# Editing a nanobody against a Phage-Barnase-EndoU-ColicinE5/D-RelE like nuclease 2 domain-containing protein

The target is a Phage-Barnase-EndoU-ColicinE5/D-RelE like nuclease 2 domain-containing protein from the TACK group, possibly just one domain of it.

Target sequence: MPFVFETAAYDGKIIRLTETQWLHVVFFHPELEGEQKKMKEVLENPEIVVRGATEDTKICYKFYPSTPVASKYLAVVVKVLDREGFIVTSYFTEGVRRGEVLWRKTAS

Starting nanobody, numbered sequentially along the chain: QVQLVESGGGLVQAGGSLRLSCAASGSISSFYGSGWYRQAPGKQRELVAAINKKSQLMYADSVKGRFTLSRDNAKNTVYLQMNSLKPEDTAVYYCNVIYGGEYWGQGTQVTVSS

Structure prediction before any mutation:
Amino acid sequence: MPFVFETAAYDGKIIRLTETQWLHVVFFHPELEGEQKKMKEVLENPEIVVRGATEDTKICYKFYPSTPVASKYLAVVVKVLDREGFIVTSYFTEGVRRGEVLWRKTAS
Amino acid sequence: QVQLVESGGGLVQAGGSLRLSCAASGSISSFYGSGWYRQAPGKQRELVAAINKKSQLMYADSVKGRFTLSRDNAKNTVYLQMNSLKPEDTAVYYCNVIYGGEYWGQGTQVTVSS
């Protein structure tokens, strides 16, 4: 399965984006076309990470002052395994999902 | 929070029809997109039919001409009309809706017997 990209996330896990998952993102969130670099940045340096809809998913968030839409947070949803993971979806959003905080960037 | 209620699955003979419904409720006034996906045992979840916020439609090649996606905005409900069903259509069918994020249902089983 070819990958659009892979990167080492903030916690050292290798996270991959497949072509199938990329088509899903662009179809439902066409404003993300061409924003793969921001998706990598969110995985590498998120501001906050919360648990997703299931035990094995998490959502990484980062604020961007300039986006193609009104919403300024980029969310990247990841399904996690022991040492690796895959992007499920990504979208711009107005705020961080309520729930268990898994990781937060320290002020330094 | 948006809640999705999927219905309309079940057991049907090959050649038959089913209509799946995905009703969105909760803190939602309308949604910008929706789709149906399916997953058979041991296989990856695949797109079946979807509509995005630009009203563009997409169908998997395997269902074109047999399945029709439609939407009732007044009820915040998306339908999948499945005609000429085949045993290969057997899967759990999941809906999603797009509203400031993505929301997914729990799935409904469709079983097509020969």
């Amino acid at each position: 399965m070819p990958f659009v990209f892979e990167t080492a996330a903030y916690d050292g896990k290798i996270i991959r984006l497949t072509e199938t998952q990329w088509l899903h993102v662009v179809f439902f969130h066409p404003e993300l076309e061409g924003e793969q670099k921001k998706m990598k940045e969110v995985l590498e340096n998120p501001e906050i990470v919360v648990r997703g809809a299931t035990e094995d998913t998490k959502i990484c968030y980062k604020f961007y002052p300039s986006t193609p839409v009104a919403s300024k947070y980029l969310a990247v949803v990841v399904k996690v395994l022991d040492r690796e993971g895959f992007i499920v979806t990504s979208y711009f959003t107005e705020g961080v999902r309520r729930g268990e905080v898994l990781w937060r960037k320290t002020a330094s | 929070q948006v809640q999705l209620v999927e219905s309309g699955g079940g057991l049907v003979q090959a050649g038959g029809s089913l209509r799946l419904s995905c009703a969105a409720s909760g803190s939602i006034s309308s949604f910008y997109g929706s789709g149906w996906y399916r997953q058979a045992p041991g296989k990856q979840r695949e797109l079946v039919a979807a509509i995005n916020k630009k009203s563009q439609l997409m169908y998997a090649d395997s269902v074109k001409g047999r399945f029709t996606l439609s939407r009732d905005n007044a009820k915040n409900t998306v339908y999948l009309q499945m005609n000429s069903l085949k045993p290969e259509d057997t899967a759990v069918y999941y809906c999603n809706v797009i509203y400031g994020g993505e929301y997914w249902g729990q799935g409904t089983q469709v079983t097509v017997s020969s």

Every structure and every effect on binding described here is a computer prediction, not a measurement.

## Candidate 1: G101E

The starting nanobody is the first reference, the design against which a candidate is compared. Its CDR3 residue G101 only grazes target Y91. Changing it to glutamate is expected to enhance affinity.

E101 forms a salt bridge with target R97. Glycine has no side chain to offer, so the gain probably comes from extending a negative charge toward this arginine. The candidate becomes the reference.

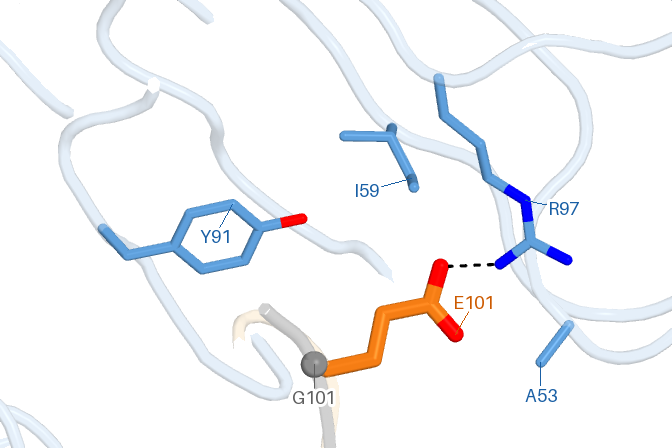
G101E near target A53, I59, Y91 and R97, with the old binder laid onto the new pose; the old side chain is gray, the new one orange and the target's residues blue. Dashes in these pictures mark polar contacts in a single prediction; some don't hold up in repeat predictions, and the text doesn't count them.

## Candidate 2: S34V, K54G, Q56S and I98D

In CDR1, S34 brushes target F28. In CDR2, K54 rests against target P30 and Q56 lightly touches target F27. In CDR3, I98 lies against target F28. Together, the edits are expected to enhance affinity, and all four pass into the new reference.

D98 keeps the contact with target F28 and hydrogen-bonds to target H24, H29 and T89, the partners that binder E102 had at the start. V34 remains marginal, G54 has no lasting contact, and S56 settles against target F27.

The rest of the binder adjusts too. N52 reaches target F28, the G100 backbone hydrogen-bonds to target Y91, and E101 meets target G52. Meanwhile, binder K53 loses target P30 and its salt bridge to target E31, and binder E102 gives up its bond to target H24.

A carboxylate suits a cluster of histidine and threonine hydrogen-bond donors, which makes D98 a plausible contributor. With four simultaneous edits, however, none can be given the credit.

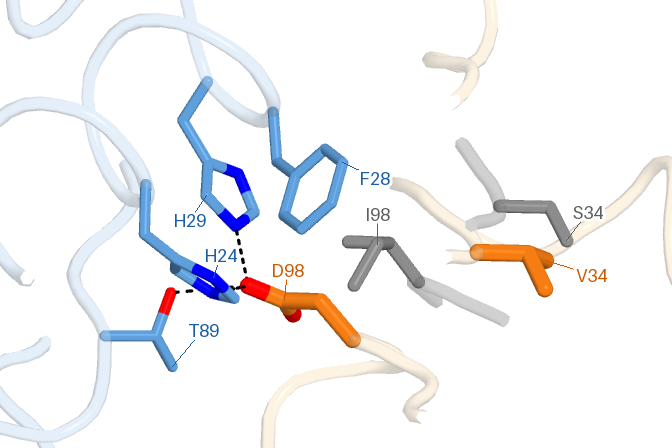
I98D and S34V, shown with target H24, F28, H29 and T89.

## Candidate 3: A50Y

The small CDR2 residue A50 nestles against target F27 and F28. Putting tyrosine here is expected to reduce affinity sharply.

The prediction no longer settles on a reliable binding arrangement, so there are no new contacts to interpret. Aromatic rings often pair well, but the space beside these phenylalanines probably cannot hold another. A50 stays.

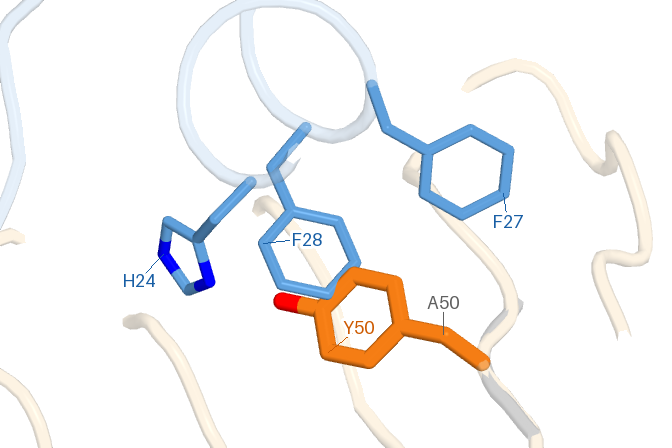
A50Y laid onto the earlier design's pose, beside target H24, F27 and F28.

## Candidate 4: Y32Q

Y32, in CDR1, leans on target H29. A large reduction in affinity is expected when it becomes glutamine.

Q32 still touches target H29, while binder D98 loses its close packing with target T89. A flexible amide may support this region less well than tyrosine's rigid ring, even though it reaches the same partner. The reference is unchanged.

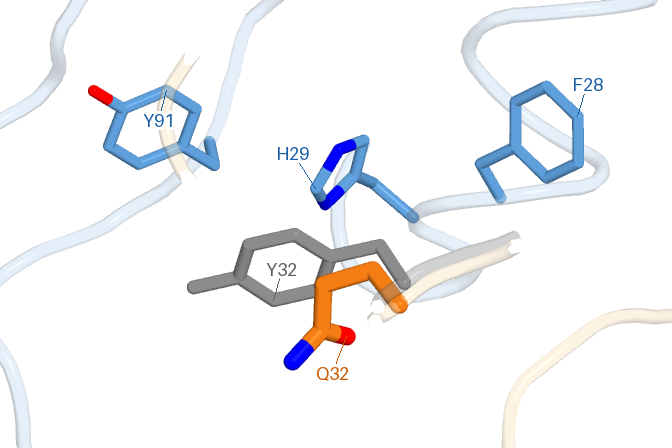
Y32Q, shown with target F28, H29 and Y91.

## Candidate 5: Y32L, D98N, G100A and Y103F

Binder Y32 contacts target H29, and D98 bonds to target H24, H29 and T89. Further along CDR3, the G100 backbone bonds to target Y91, and Y103 skims target A53 and R97. This combination is expected to reduce affinity greatly.

L32 and A100 make no persistent contact with the target, and F103 only brushes target A53. N98 still sits against target F28 and H29, but the aspartate's hydrogen bonds are gone. Elsewhere, binder N52, S56 and E101 lose their packing with target F28, F27 and I59, respectively.

Asparagine resembles aspartate in shape but lacks its charge, and alanine restricts backbone shapes that glycine allows. Either could matter, as could the missing ring at 32, and this candidate cannot separate them. None of the edits is kept.

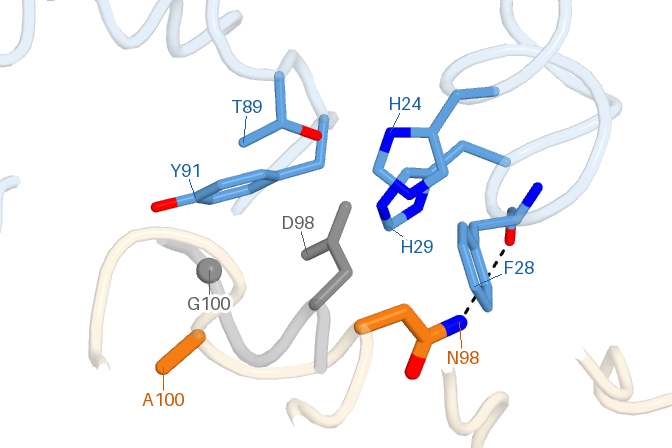
D98N and G100A, shown with target H24, F28, H29, T89 and Y91.

## Candidate 6: A50V

Here binder A50, tucked against target F27 and F28, becomes valine. The edit is expected to reduce affinity by a wide margin.

V50 touches the same phenylalanines, so the contacts alone do not explain the drop. Taken with A50Y, it suggests a fit so tight that even a modest branched side chain crowds it. The reference keeps alanine.

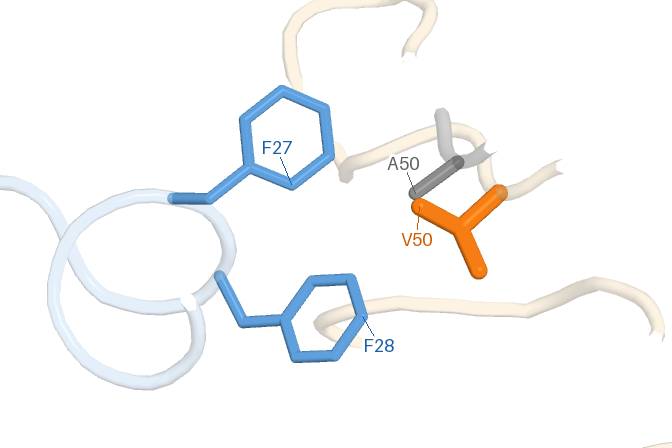
A50V beside target F27 and F28.

## Candidate 7: E102N

In the reference, CDR3 residue E102 lies against target V88. With asparagine in its place, affinity is expected to stay about the same.

N102 hydrogen-bonds to target H24 and to the backbone of target V88, and binder framework residue L47 gains contact with target L23. New hydrogen bonds need not bring a net benefit, perhaps because they replace bonds to water. The charge at 102 appears dispensable, but with no clear gain, E102 remains.

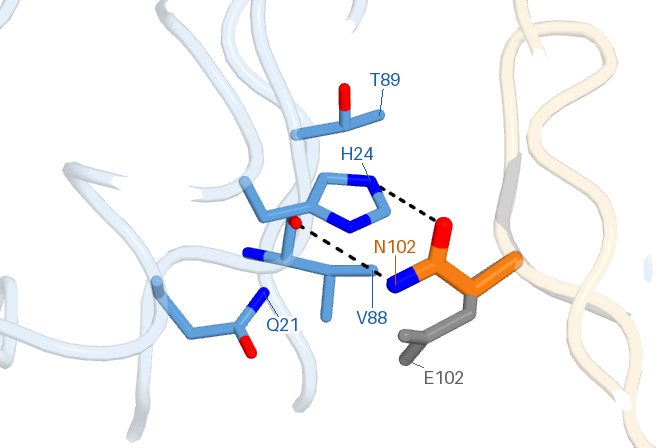
E102N, shown with target Q21, H24, V88 and T89.

## Candidate 8: Y32S

This edit shrinks binder Y32, the neighbor of target H29, to serine. It is expected to reduce affinity.

S32 contacts target F28 instead of H29, and the exchange probably fails to make up for the lost ring. The penalty is milder than with the longer glutamine, so size alone does not explain this position. Y32 is retained.

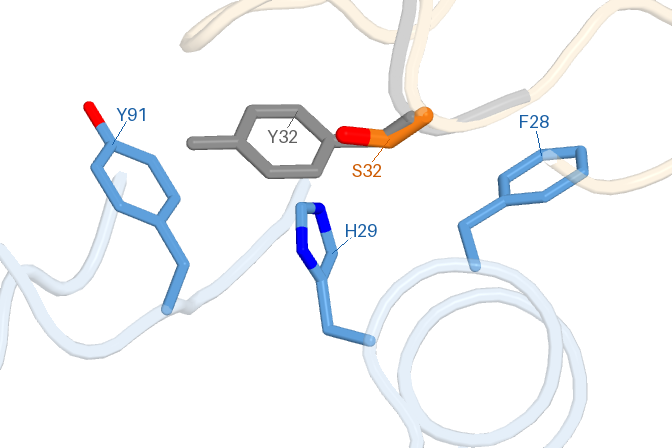
Y32S, shown with target F28, H29 and Y91.

## Candidate 9: S56P

S56, in CDR2, sits against target F27. Proline at this position is expected to reduce affinity substantially.

P56 makes only a glancing contact with target F27. Proline constrains the backbone and removes its amide hydrogen, which may distort the loop that holds this phenylalanine. The edit is set aside.

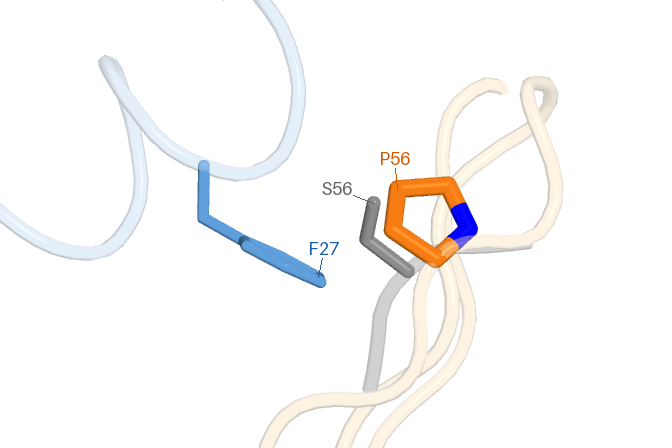
S56P beside target F27.

## Candidate 10: V34L

Binder V34 has only a faint contact with target F28. Lengthening it to leucine is expected to reduce affinity.

L34 engages target F28 no more closely, so the contacts leave the result unexplained. One possibility is that leucine fits less well within the nanobody itself. V34 stays.

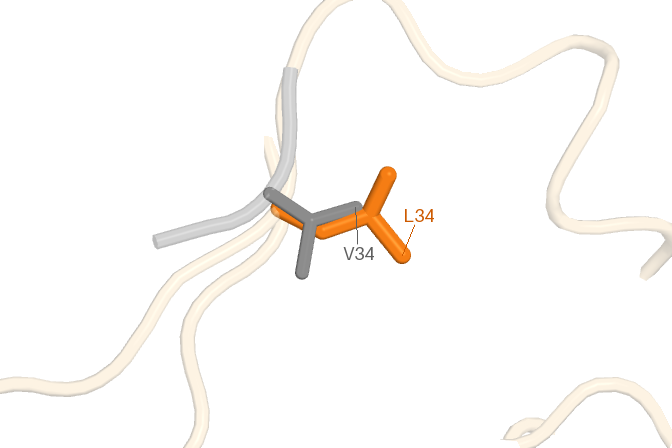
V34L, with no target residue close enough to be drawn.

## Candidate 11: Y32I, A50W, E101Y and E102F

Binder Y32 touches target H29, A50 touches target F27 and F28, and E102 touches target V88. Binder E101 lies along target G52, A53 and I59, bonding to the A53 backbone and pairing with R97. Replacing all four is expected to reduce affinity severely.

No dependable complex emerges from the prediction. Tryptophan is a likely liability where valine already seems too large, and tyrosine at 101 cannot form the salt bridge. The individual effects remain unknown, and the reference stands.

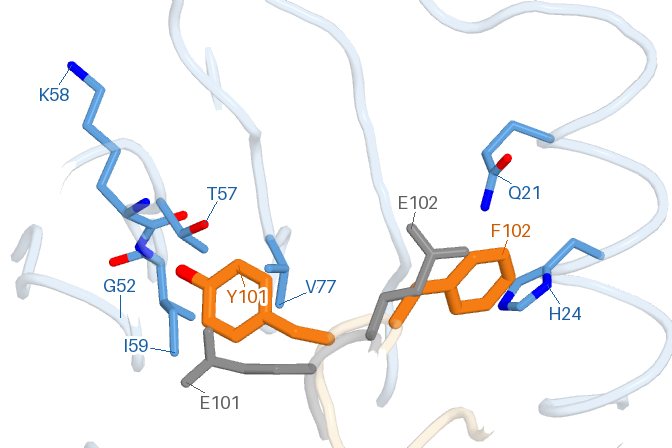
E101Y and E102F laid onto the earlier design's pose, with target Q21, H24, G52, T57, K58, I59 and V77.

## Candidate 12: G33S

G33, in CDR1, just reaches target F28. The change to serine is expected to bring a steep reduction in affinity.

The nanobody's placement on the target becomes uncertain. There may be no room for a side chain here, or the loop may need a backbone shape that favors glycine. G33 is kept.

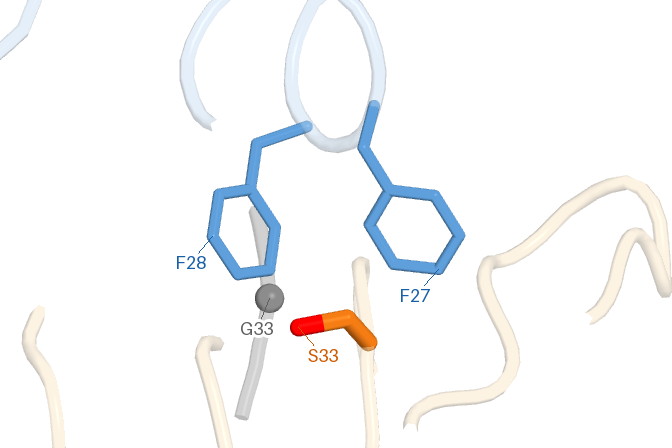
G33S near target F27 and F28.

## Candidate 13: Y32W

Binder Y32, resting on target H29, is exchanged for the larger aromatic tryptophan. Affinity is expected to be reduced.

W32 preserves that contact and fares less poorly than glutamine, but still trails tyrosine. Since smaller and larger replacements both fall short, tyrosine's particular shape, and perhaps its hydroxyl, seems to suit the site. It remains in the reference.

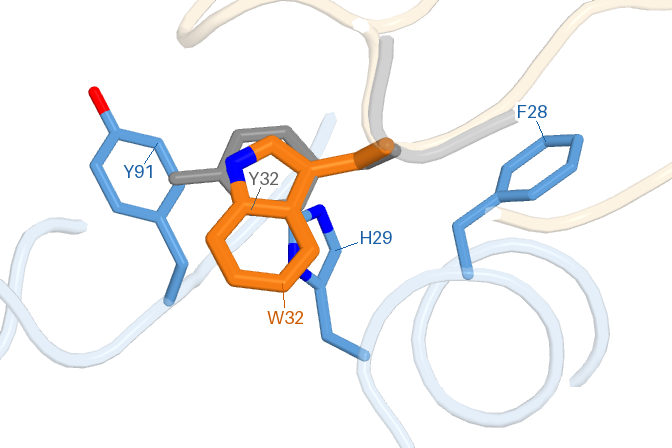
Y32W, shown with target F28, H29 and Y91.

## Candidate 14: D98W

Binder D98 hydrogen-bonds to target H24, H29 and T89 and lies against target F28. Substituting tryptophan is expected to reduce affinity drastically.

The prediction finds no convincing way to dock this candidate. A bulky ring probably crowds the site and cannot reproduce the carboxylate's bonds. This agrees with their loss in the candidate containing N98, and D98 stays.

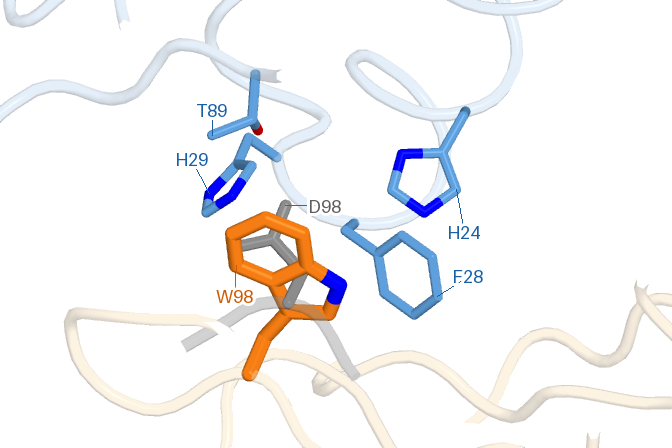
D98W, shown with target H24, F28, H29 and T89.

## Candidate 15: M58F

M58, in CDR2, lies against target F27. Phenylalanine here is expected to enhance affinity.

F58 contacts both F27 and L23 on the target's helix. Binder L47 also meets target L23, while binder E102 bonds to target Q21 and rests against target H24. The broad, rigid ring probably covers this hydrophobic patch better than methionine, and there seems to be room for it, unlike at position 50. This candidate becomes the reference.

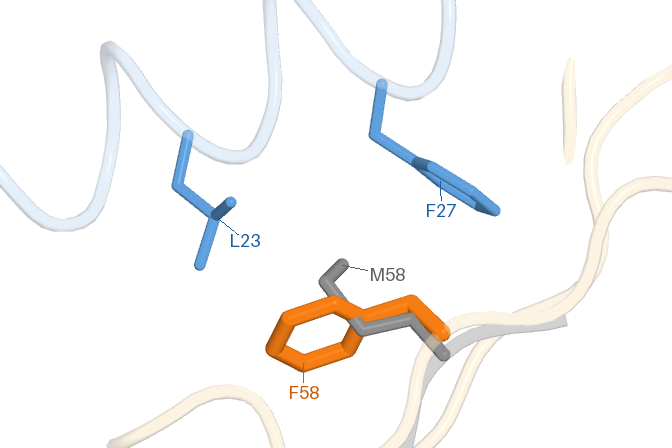
M58F beside target L23 and F27.

## Candidate 16: Y99D

Y99, in CDR3, has no consistent contact with the target. Turning it into aspartate is expected to enhance affinity.

D99 has no consistent contact either, so direct interactions do not account for the gain. It may influence the loop's shape or act through longer-range charge effects. The edit is carried forward.

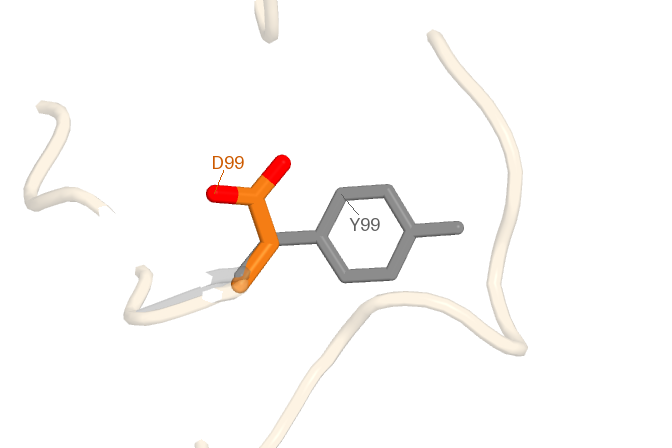
Y99D, with no target residue near enough to be drawn.

## The final design

Candidate 16 is the best design overall. It carries S34V, K54G, Q56S, M58F, I98D, Y99D and G101E. It is expected to have much higher affinity than the starting nanobody, and its interface is predicted with confidence.

Final sequence: QVQLVESGGGLVQAGGSLRLSCAASGSISSFYGVGWYRQAPGKQRELVAAINKGSSLFYADSVKGRFTLSRDNAKNTVYLQMNSLKPEDTAVYYCNVDDGEEYWGQGTQVTVSS

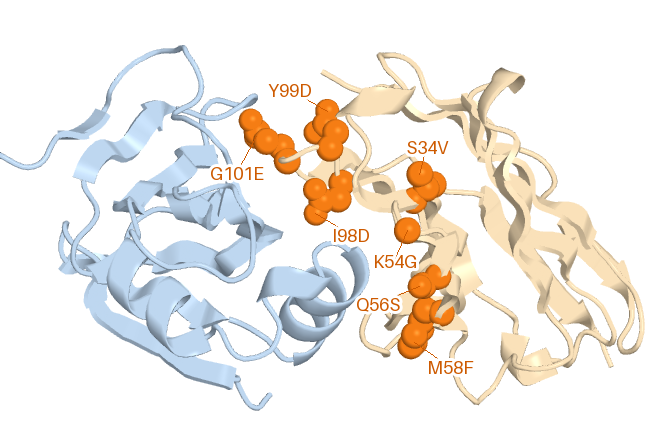
The whole final complex, with the target pale blue, the binder pale orange and the side chains that differ from the start shown as orange spheres.

## What this target wants from a binder

At the hydrophobic patch of target L23, F27 and F28, the predictions favor a close fit: small A50, aromatic F58 and a non-proline residue such as S56. Binder N52 bonds to the target F27 backbone and framework L47 covers target L23, though neither was edited.

At the polar cluster of target H24, H29 and T89, they favor a compact carboxylate, D98, with binder Y32 beside target H29. Framework Y37, also unedited, bonds to target H24. Further along CDR3, G100 offers its backbone to target Y91, and E101 supplies a negative charge for target R97. Position 102 accepts glutamate or asparagine, while aspartate is preferred to tyrosine at 99 for reasons the contacts do not reveal.

The predictions argue against enlarging binder G33, V34 or A50, replacing Y32, placing proline at 56 or putting bulk at 98. Added hydrophobic surface is favored at 58, where the target appears to leave room for it.